# Fitting an antibody to plant GroES

A glutamate sits in a surface loop of GroES, a co-chaperonin from flowering plants (Mesangiospermae), offering a binder both its negative charge and its backbone. Our starting antibody Fv gathers its third light-chain loop around this residue.

Target sequence: MAKRLIPSLNRVLVEKLLKPSKSAGGILLPETTKQLNAAKVVAVGPGDRDRDGKLIPVSLSEGDTVLLPEYGGTEVKLAEKEYLLFREHDILGKLEE

Starting design: VH: QVQLQESGPGLVKPSETLSLTCTVSGFPVDSYELHWVRQAPGKGLEWLGVIIPVGLPEYNTPFTSRLTISVDTSKNQFSLKLSSVTAADTAVYYCARREGSGLLHWGQGTLVTVSS VL: EIVLTQSPDFQSVTPKEKVTITCRASQSVIDRLHWYQQKPDQSPKLLIKHASTLASGIPSRFSGSGSGTDFTLTINSLEAEDAATYYCQQSRRFPYTFGQGTKLEIK

Computed backbone of the complex, before any changes:
Amino acid sequence: MAKRLIPSLNRVLVEKLLKPSKSAGGILLPETTKQLNAAKVVAVGPGDRDRDGKLIPVSLSEGDTVLLPEYGGTEVKLAEKEYLLFREHDILGKLEE
Amino acid sequence: QVQLQESGPGLVKPSETLSLTCTVSGFPVDSYELHWVRQAPGKGLEWLGVIIPVGLPEYNTPFTSRLTISVDTSKNQFSLKLSSVTAADTAVYYCARREGSGLLHWGQGTLVTVSS
Amino acid sequence: EIVLTQSPDFQSVTPKEKVTITCRASQSVIDRLHWYQQKPDQSPKLLIKHASTLASGIPSRFSGSGSGTDFTLTINSLEAEDAATYYCQQSRRFPYTFGQGTKLEIK
Repeated sequence: MAKRLIPSLNRVLVEKLLKPSKSAGGILLPETTKQLNAAKVVAVGPGDRDRDGKLIPVSLSEGDTVLLPEYGGTEVKLAEKEYLLFREHDILGKLEE
Repeated sequence: QVQLQESGPGLVKPSETLSLTCTVSGFPVDSYELHWVRQAPGKGLEWLGVIIPVGLPEYNTPFTSRLTISVDTSKNQFSLKLSSVTAADTAVYYCARREGSGLLHWGQGTLVTVSS
Repeated sequence: EIVLTQSPDFQSVTPKEKVTITCRASQSVIDRLHWYQQKPDQSPKLLIKHASTLASGIPSRFSGSGSGTDFTLTINSLEAEDAATYYCQQSRRFPYTFGQGTKLEIK
């Protein structure tokens, strides 16, 4: 059984989604359109506290799909699986279906 | 049109492995988050686990040692194997697809009875 | 794991009445709380997502409210076809969990 990392503060642990194959019909999209760095949130930290000590929880939830920046995040390998650890602020946004 | 349908044997003997398949249509099986949920007769819903596209399964804690969820893209199916079953595993088993944060698309369910 | 506790377990109600079902989470789920309806021998049907958003095709007599730990499903003029078991479910953290269910019967 793999251990799970519990992120500290406002960090989130994500796993990058593997990109599906080419579009139907075999037409490759231009390289500029393959820049989406999508990932699945697999763990979230408790959040940060404001200056009054009030907990501000992470707004992302486990299972959310997010867009990552091109660079950044800390690589984490747990039980032969590769993850990335980001601060919530560094994640570009949540993708909705 | 999105559809999911569970299939597999209705009777499994104790200590054996329960094996179910969910056949999906209207979407590629490897592009969506897919879940297994079960319901013992007369009881509530119990989340078993999920498989994330091309990736990592997440299992409910009591099942981490017995449950495997996997995908077969060539057949557009995903499956559940639950080892070492007992009578407590008798239930209707549902497959479902997440849309947004909720489980919008469900199969019809299949009853699996564990009995000697 | 986040435990969801529904109240009541059972309720016998008269058509046209307002019905309220509650769901309490053992820790905050923010708005990641969903409601399902299940009729006998049928699959669950999504009614409300994200605490308060009505799922497509669900009649407007259903509504949801709440955030954090305390949530309410309301049926605002019960119809006979609403006799069913209702479940809340959270998607804040794995493992996802369901409430124990609330069965509504028609008097």

The glutamate is target Glu62, and the antibody also meets target Ser61, Gly63, Asp64 and Lys40. Numbering runs sequentially along each chain, without an antibody numbering scheme. All structures and outcomes here are computed, and none has been tested experimentally.

## Round 1

Problem: What is the likely effect of heavy-chain Arg98Tyr, in CDR-H3?

Solution: A large predicted loss in binding, so the starting design remains the running best. The arginine forms a salt bridge with target Asp64 and a hydrogen bond to the backbone of target Gly63. The tyrosine variant cannot be placed reliably, plausibly because a neutral ring cannot replace that charge pair.

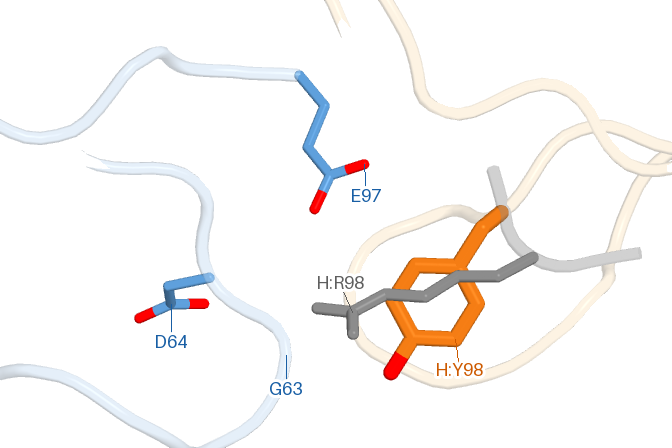
Heavy-chain Arg98Tyr, with the old side chain gray, the new one orange, and target Gly63, Asp64 and Glu97 blue. In every panel, a dashed line is a polar contact in that particular model; some don't hold up in repeat predictions, and the text doesn't count them.

## Round 2

Problem: Before heavy-chain Ile52Phe and light-chain Arg92His go on the order sheet, do they hurt binding?

Solution: No, they are predicted to help, and both join the running best. In CDR-H2, the phenylalanine keeps isoleucine's contact with target Lys40 and also reaches Gly63. In CDR-L3, the histidine gives up arginine's hydrogen bonds to the target backbone at Val58 and Leu60, but keeps those to Ser61 and Glu62 and nestles against Ser61. Closer packing may explain the gain, though neither mutation can be credited alone.

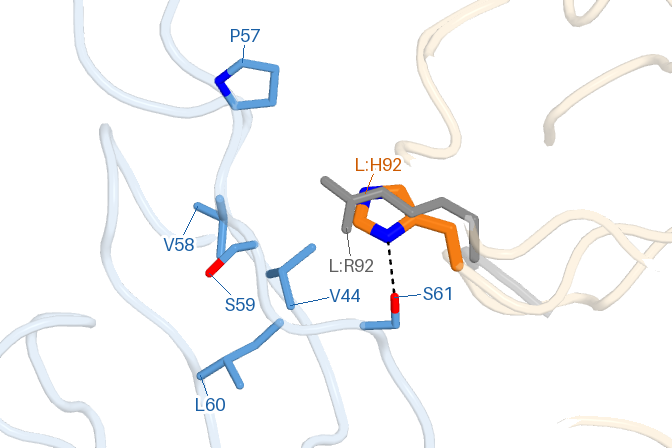
Light-chain Arg92His beside target Val58, Leu60 and Ser61.

## Round 3

Problem: How would heavy-chain Gly100Arg with light-chain Arg32Tyr change the interaction?

Solution: They would be expected to weaken it greatly, and are discarded. Light-chain Arg32, in CDR-L1, hydrogen-bonds to target Ser59 and Ser61 and pairs with Asp64, while the CDR-H3 glycine only grazes target Glu97. No dependable arrangement emerges for the variant, so the cause could be the lost salt bridge, the added bulk or both.

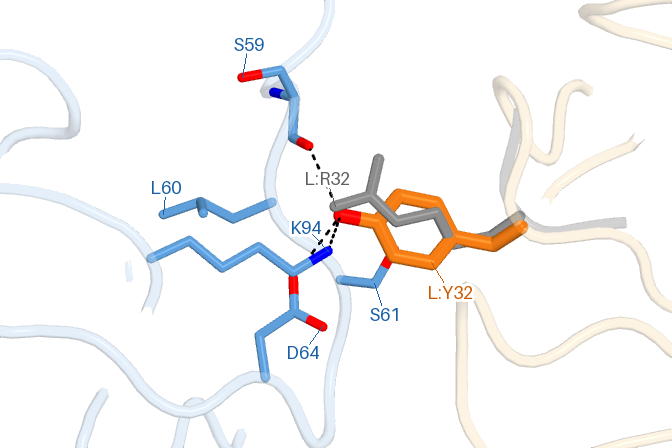
Light-chain Arg32Tyr near target Ser59, Ser61, Asp64 and Lys94.

## Round 4

Problem: How does a variant with heavy-chain Leu56Trp and light-chain Arg32Ile compare with the running best?

Solution: Its predicted affinity falls far short, and it is set aside. The CDR-H2 leucine rests against target Glu15, but where tryptophan would sit is uncertain, as is the whole complex. Isoleucine cannot supply the arginine's polar contacts with target Ser59, Ser61 and Asp64, which probably contributes.

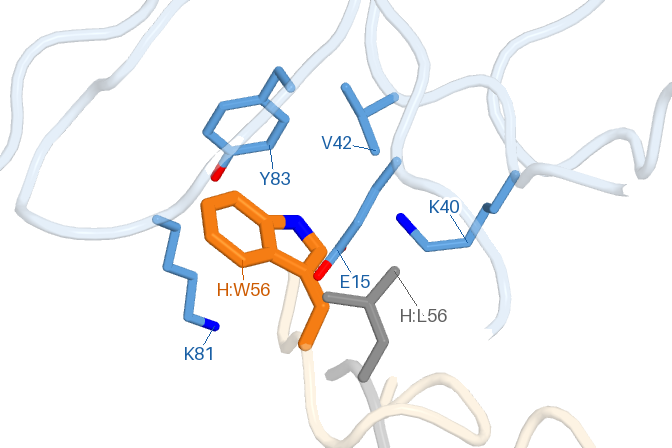
Heavy-chain Leu56Trp near target Glu15, Lys81 and Tyr83.

## Round 5

Problem: Are heavy-chain Glu99Phe and Gly100Ala, both in CDR-H3, tolerated without loss of affinity?

Solution: Yes, predicted affinity is about unchanged, and the running best stays. Phenylalanine, like glutamate, only brushes target Glu97. That target residue gains a hydrogen bond from the alanine backbone and a salt bridge with heavy-chain Arg98, while heavy-chain Glu33 loses its bridge to target Lys40. These changes may cancel, or may each matter little.

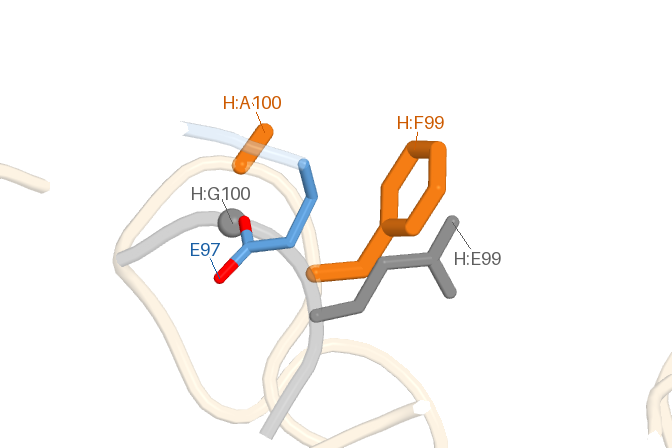
Heavy-chain Glu99Phe and Gly100Ala beside target Glu97.

## Round 6

Problem: What is light-chain His92Met likely to do?

Solution: Predicted binding drops sharply, so histidine stays. The variant finds no convincing position on the target. Histidine and the earlier arginine both hydrogen-bond to target Ser61, which suggests that methionine is too nonpolar for this spot.

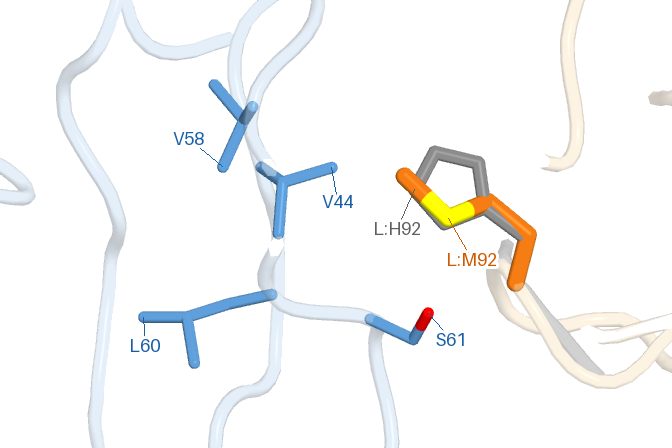
Light-chain His92Met, laid onto the earlier design's pose, near target Val58, Leu60 and Ser61.

## Round 7

Problem: Would ordering light-chain Arg32Leu with Arg93Phe cost us binding?

Solution: Yes, modelled binding suffers badly, and neither is kept. Light-chain Arg93, in CDR-L3, pairs with target Glu62 and hydrogen-bonds to the target backbone at Val44 and Gly45. Light-chain Arg32 pairs with target Asp64. Hydrophobic replacements can do none of this, which may be why no trustworthy complex results.

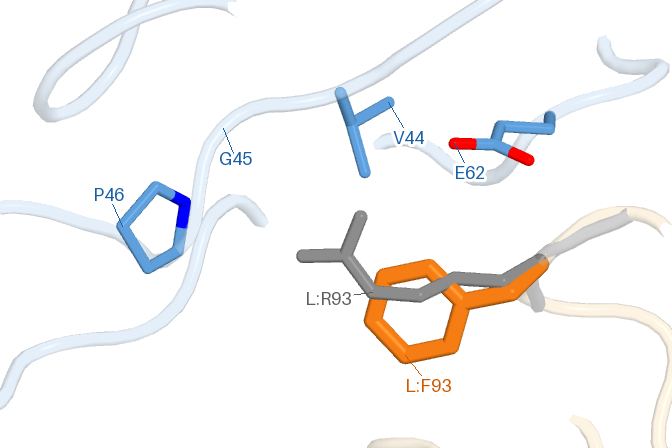
Light-chain Arg93Phe, overlaid on the earlier design's pose, near target Val44, Gly45 and Glu62.

## Round 8

Problem: How would heavy-chain Glu99Tyr change the interaction?

Solution: It is predicted to make little difference, and is not adopted. Either side chain merely skims target Glu97. Heavy-chain Glu33 again loses its salt bridge to target Lys40, hinting that this pairing is dispensable.

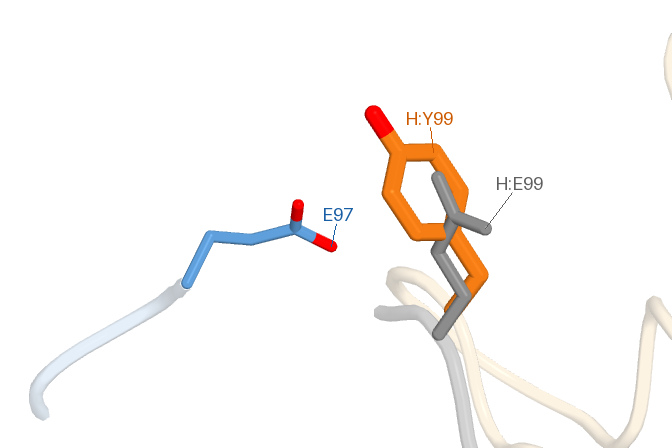
Heavy-chain Glu99Tyr beside target Glu97.

## Round 9

Problem: How does the variant carrying heavy-chain Glu33Asn and Gly100Asn compare in affinity?

Solution: It is predicted to outperform the running best, and replaces it. In CDR-H1, Asn33 trades the salt bridge with target Lys40 for a hydrogen bond to the backbone of target Gly63. Heavy-chain Asn100 lightly meets target Glu96 as well as Glu97. A neutral amide may suit this largely acidic site better than glutamate, but the two mutations are not tested separately.

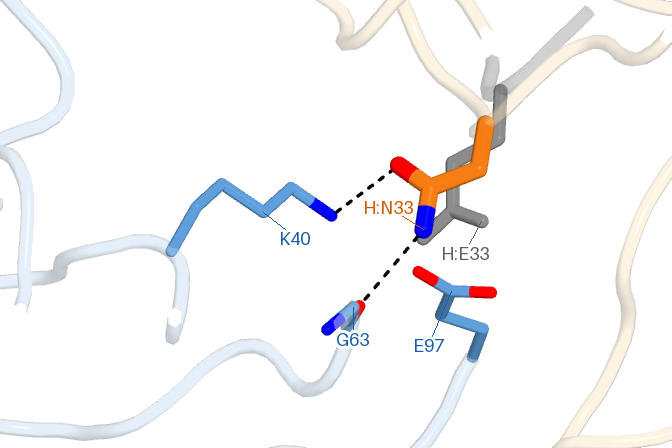
Heavy-chain Glu33Asn with target Lys40, Gly63 and Glu97.

## Round 10

Problem: Are heavy-chain Val54Gly and light-chain Ala55Glu tolerated?

Solution: Yes, computed affinity even improves, and both are carried forward. The CDR-H2 valine leans on target Leu17, whereas glycine scarcely reaches target Leu18. Light-chain position 55, in CDR-L2, has no lasting contact before or after. The contacts do not explain this gain.

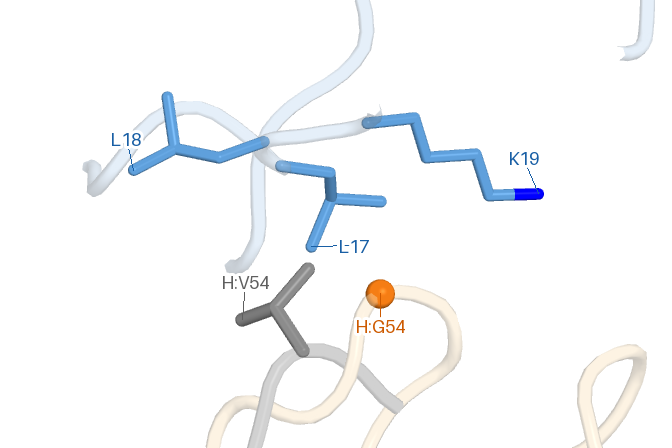
Heavy-chain Val54Gly near target Leu17, Leu18 and Lys19.

## Round 11

Problem: What is the likely effect of heavy-chain Pro28Ser?

Solution: No real change in predicted binding, so proline stays. Neither residue at this CDR-H1 position engages the target consistently.

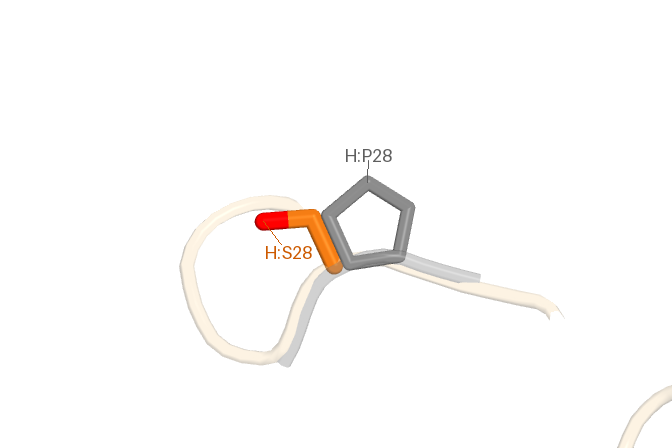
Heavy-chain Pro28Ser, with no target residue close enough to draw.

## Round 12

Problem: Before we order heavy-chain Arg98Pro with Ser101Asn, does this CDR-H3 pair hurt binding?

Solution: Yes, predicted binding suffers, and the pair is dropped. The arginine now bridges to target Asp64 and Glu97 and hydrogen-bonds to Gly63, whereas proline only brushes Glu97. Heavy-chain Asn100 also loses a backbone hydrogen bond to target Glu97. The new asparagine bonds to target Asp64 and Lys94, where serine had only a faint contact with Glu97, but apparently this cannot compensate.

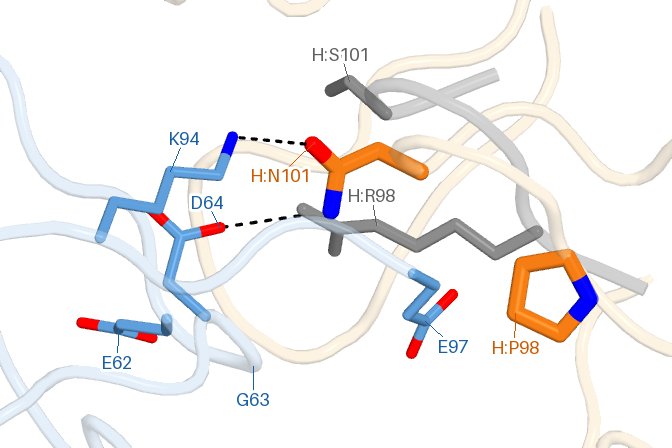
Heavy-chain Arg98Pro and Ser101Asn with target Gly63, Asp64, Lys94 and Glu97.

## Round 13

Problem: How would heavy-chain Gly54Glu with light-chain Ile30Leu alter the interaction?

Solution: They are expected to weaken it, so the running best stands. The glutamate lies against target Leu18 and hydrogen-bonds to its backbone. In CDR-L1, leucine covers target Pro57 and Ser59 as isoleucine does. Heavy-chain Arg98 and light-chain Arg32 even gain contacts, so the interface offers no clear reason for the loss.

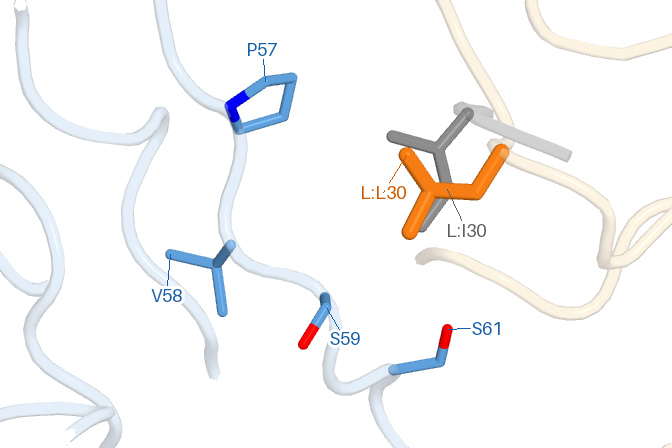
Light-chain Ile30Leu near target Pro57 and Ser59.

## Round 14

Problem: How does heavy-chain Arg98Gly with light-chain Arg93Thr measure up to the running best?

Solution: It falls far short in modelled affinity and is rejected. The arginines pair with target Asp64, Glu97 and Glu62 between them, and the variant has no reliable placement. Glycine and threonine probably lack both the reach and the charge, though their shares of the loss are unknown.

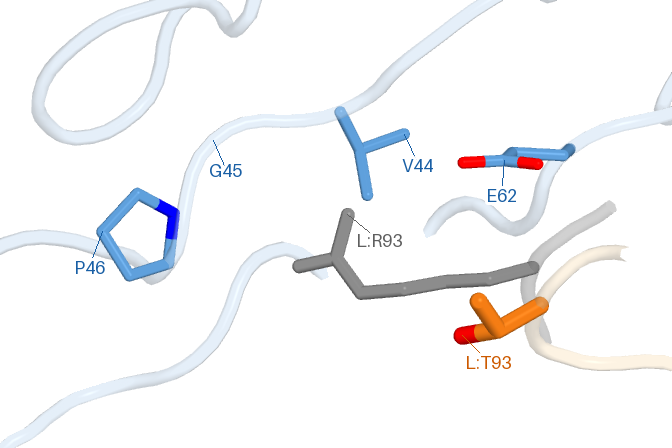
Light-chain Arg93Thr near target Val44, Gly45 and Glu62.

## Round 15

Problem: Is heavy-chain Glu58Ile, in CDR-H2, tolerated without loss of affinity?

Solution: Yes, predicted affinity improves, giving a new running best. By now the glutamate pairs with target Lys40 but also sits near the like charge of target Glu15. Isoleucine just grazes target Val42. Heavy-chain Leu56 gains contact with target Lys81, heavy-chain Arg98 shifts a hydrogen bond from target Gly63 to Glu62, and light-chain His92 loses its packing against target Ser61. Relief of repulsion may outweigh the lost salt bridge.

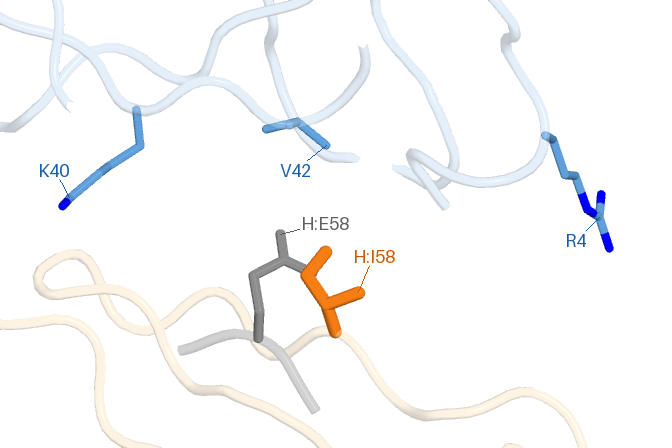
Heavy-chain Glu58Ile with target Arg4, Lys40 and Val42.

## Round 16

Problem: What is the likely effect of light-chain Ile30Gly with Phe94Tyr?

Solution: A large loss in predicted binding, so neither is retained. Glycine gives up the packing against target Pro57 and Ser59. The CDR-L3 tyrosine keeps phenylalanine's hold on target Glu62 but leaves Gly63, as does heavy-chain Phe52. Light-chain Arg93 loses its salt bridge too. The missing side chain, the added hydroxyl or both may loosen the fit, despite a new contact between heavy-chain Pro53 and target Leu17.

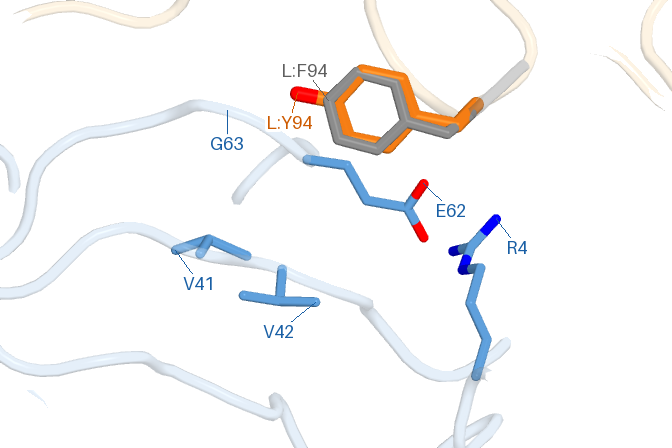
Light-chain Phe94Tyr near target Val42, Glu62 and Gly63.

## Round 17

Problem: If heavy-chain Pro53Trp and light-chain His92Thr go on the order sheet, will binding suffer?

Solution: Yes, severely in the prediction, and both are left out. The CDR-H2 proline sits against target Lys40, and the histidine hydrogen-bonds to target Ser61. Tryptophan might crowd the surface or threonine might be too short, but the variant's structure is too uncertain to tell.

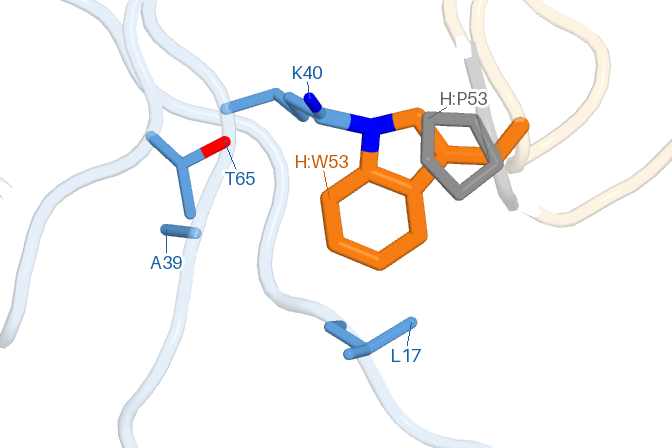
Heavy-chain Pro53Trp near target Leu17, Ala39, Lys40 and Thr65.

## Round 18

Problem: How would light-chain Arg32Tyr on its own change the interaction?

Solution: It is predicted to weaken it, so arginine stays. Tyrosine lies along target Ser59, Leu60 and Ser61 and hydrogen-bonds to Ser59 and Lys94, but forfeits the Asp64 salt bridge and the Ser61 hydrogen bond. Nearby hydrogen bonds rearrange, and light-chain Arg93 loses its bridge to target Glu62. Charge pairing seems worth more here than extra packing. The steeper fall in round 3 may reflect heavy-chain Gly100Arg, although the running best has changed since then.

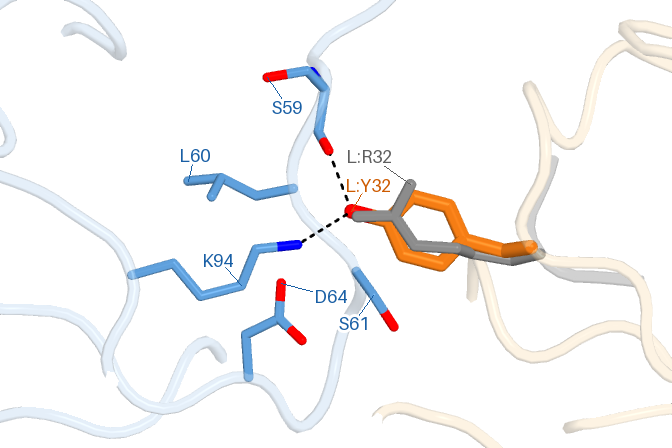
Light-chain Arg32Tyr with target Ser59, Leu60, Ser61, Asp64 and Lys94.

## What this target wants

The overall best design comes from round 15 and is predicted to bind far better than the start. It carries heavy-chain Glu33Asn, Ile52Phe, Val54Gly, Glu58Ile and Gly100Asn, with light-chain Ala55Glu and Arg92His.

Final design: VH: QVQLQESGPGLVKPSETLSLTCTVSGFPVDSYNLHWVRQAPGKGLEWLGVIFPGGLPIYNTPFTSRLTISVDTSKNQFSLKLSSVTAADTAVYYCARRENSGLLHWGQGTLVTVSS VL: EIVLTQSPDFQSVTPKEKVTITCRASQSVIDRLHWYQQKPDQSPKLLIKHASTLESGIPSRFSGSGSGTDFTLTINSLEAEDAATYYCQQSHRFPYTFGQGTKLEIK

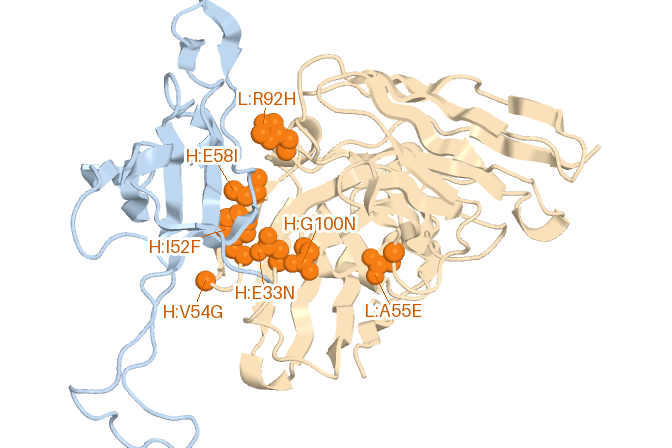
The final complex, with the target pale blue, the binder pale orange and the side chains that differ from the start as orange spheres.

The predictions favor a binder that grips the target from Ser59 to Asp64 with arginines: heavy-chain Arg98 and light-chain Arg32 at target Asp64, and light-chain Arg93 at target Glu62. Single mutations support the first two, while the third is only changed in pairs. They also favor a long or ring-shaped hydrogen-bonding side chain at light-chain 92, such as histidine, facing target Ser61.

Around that core, paired mutations suggest keeping heavy-chain Phe52 and light-chain Phe94 against target Gly63, a neutral amide at heavy-chain 33, and light-chain Ile30 over target Pro57 and Ser59. Heavy-chain 58 does better with isoleucine than with an acid near target Glu15, while heavy-chain 28 and 99 appear permissive.

The predictions argue against trading the core arginines for neutral side chains, putting methionine at light-chain 92, or preserving a salt bridge to target Lys40 for its own sake.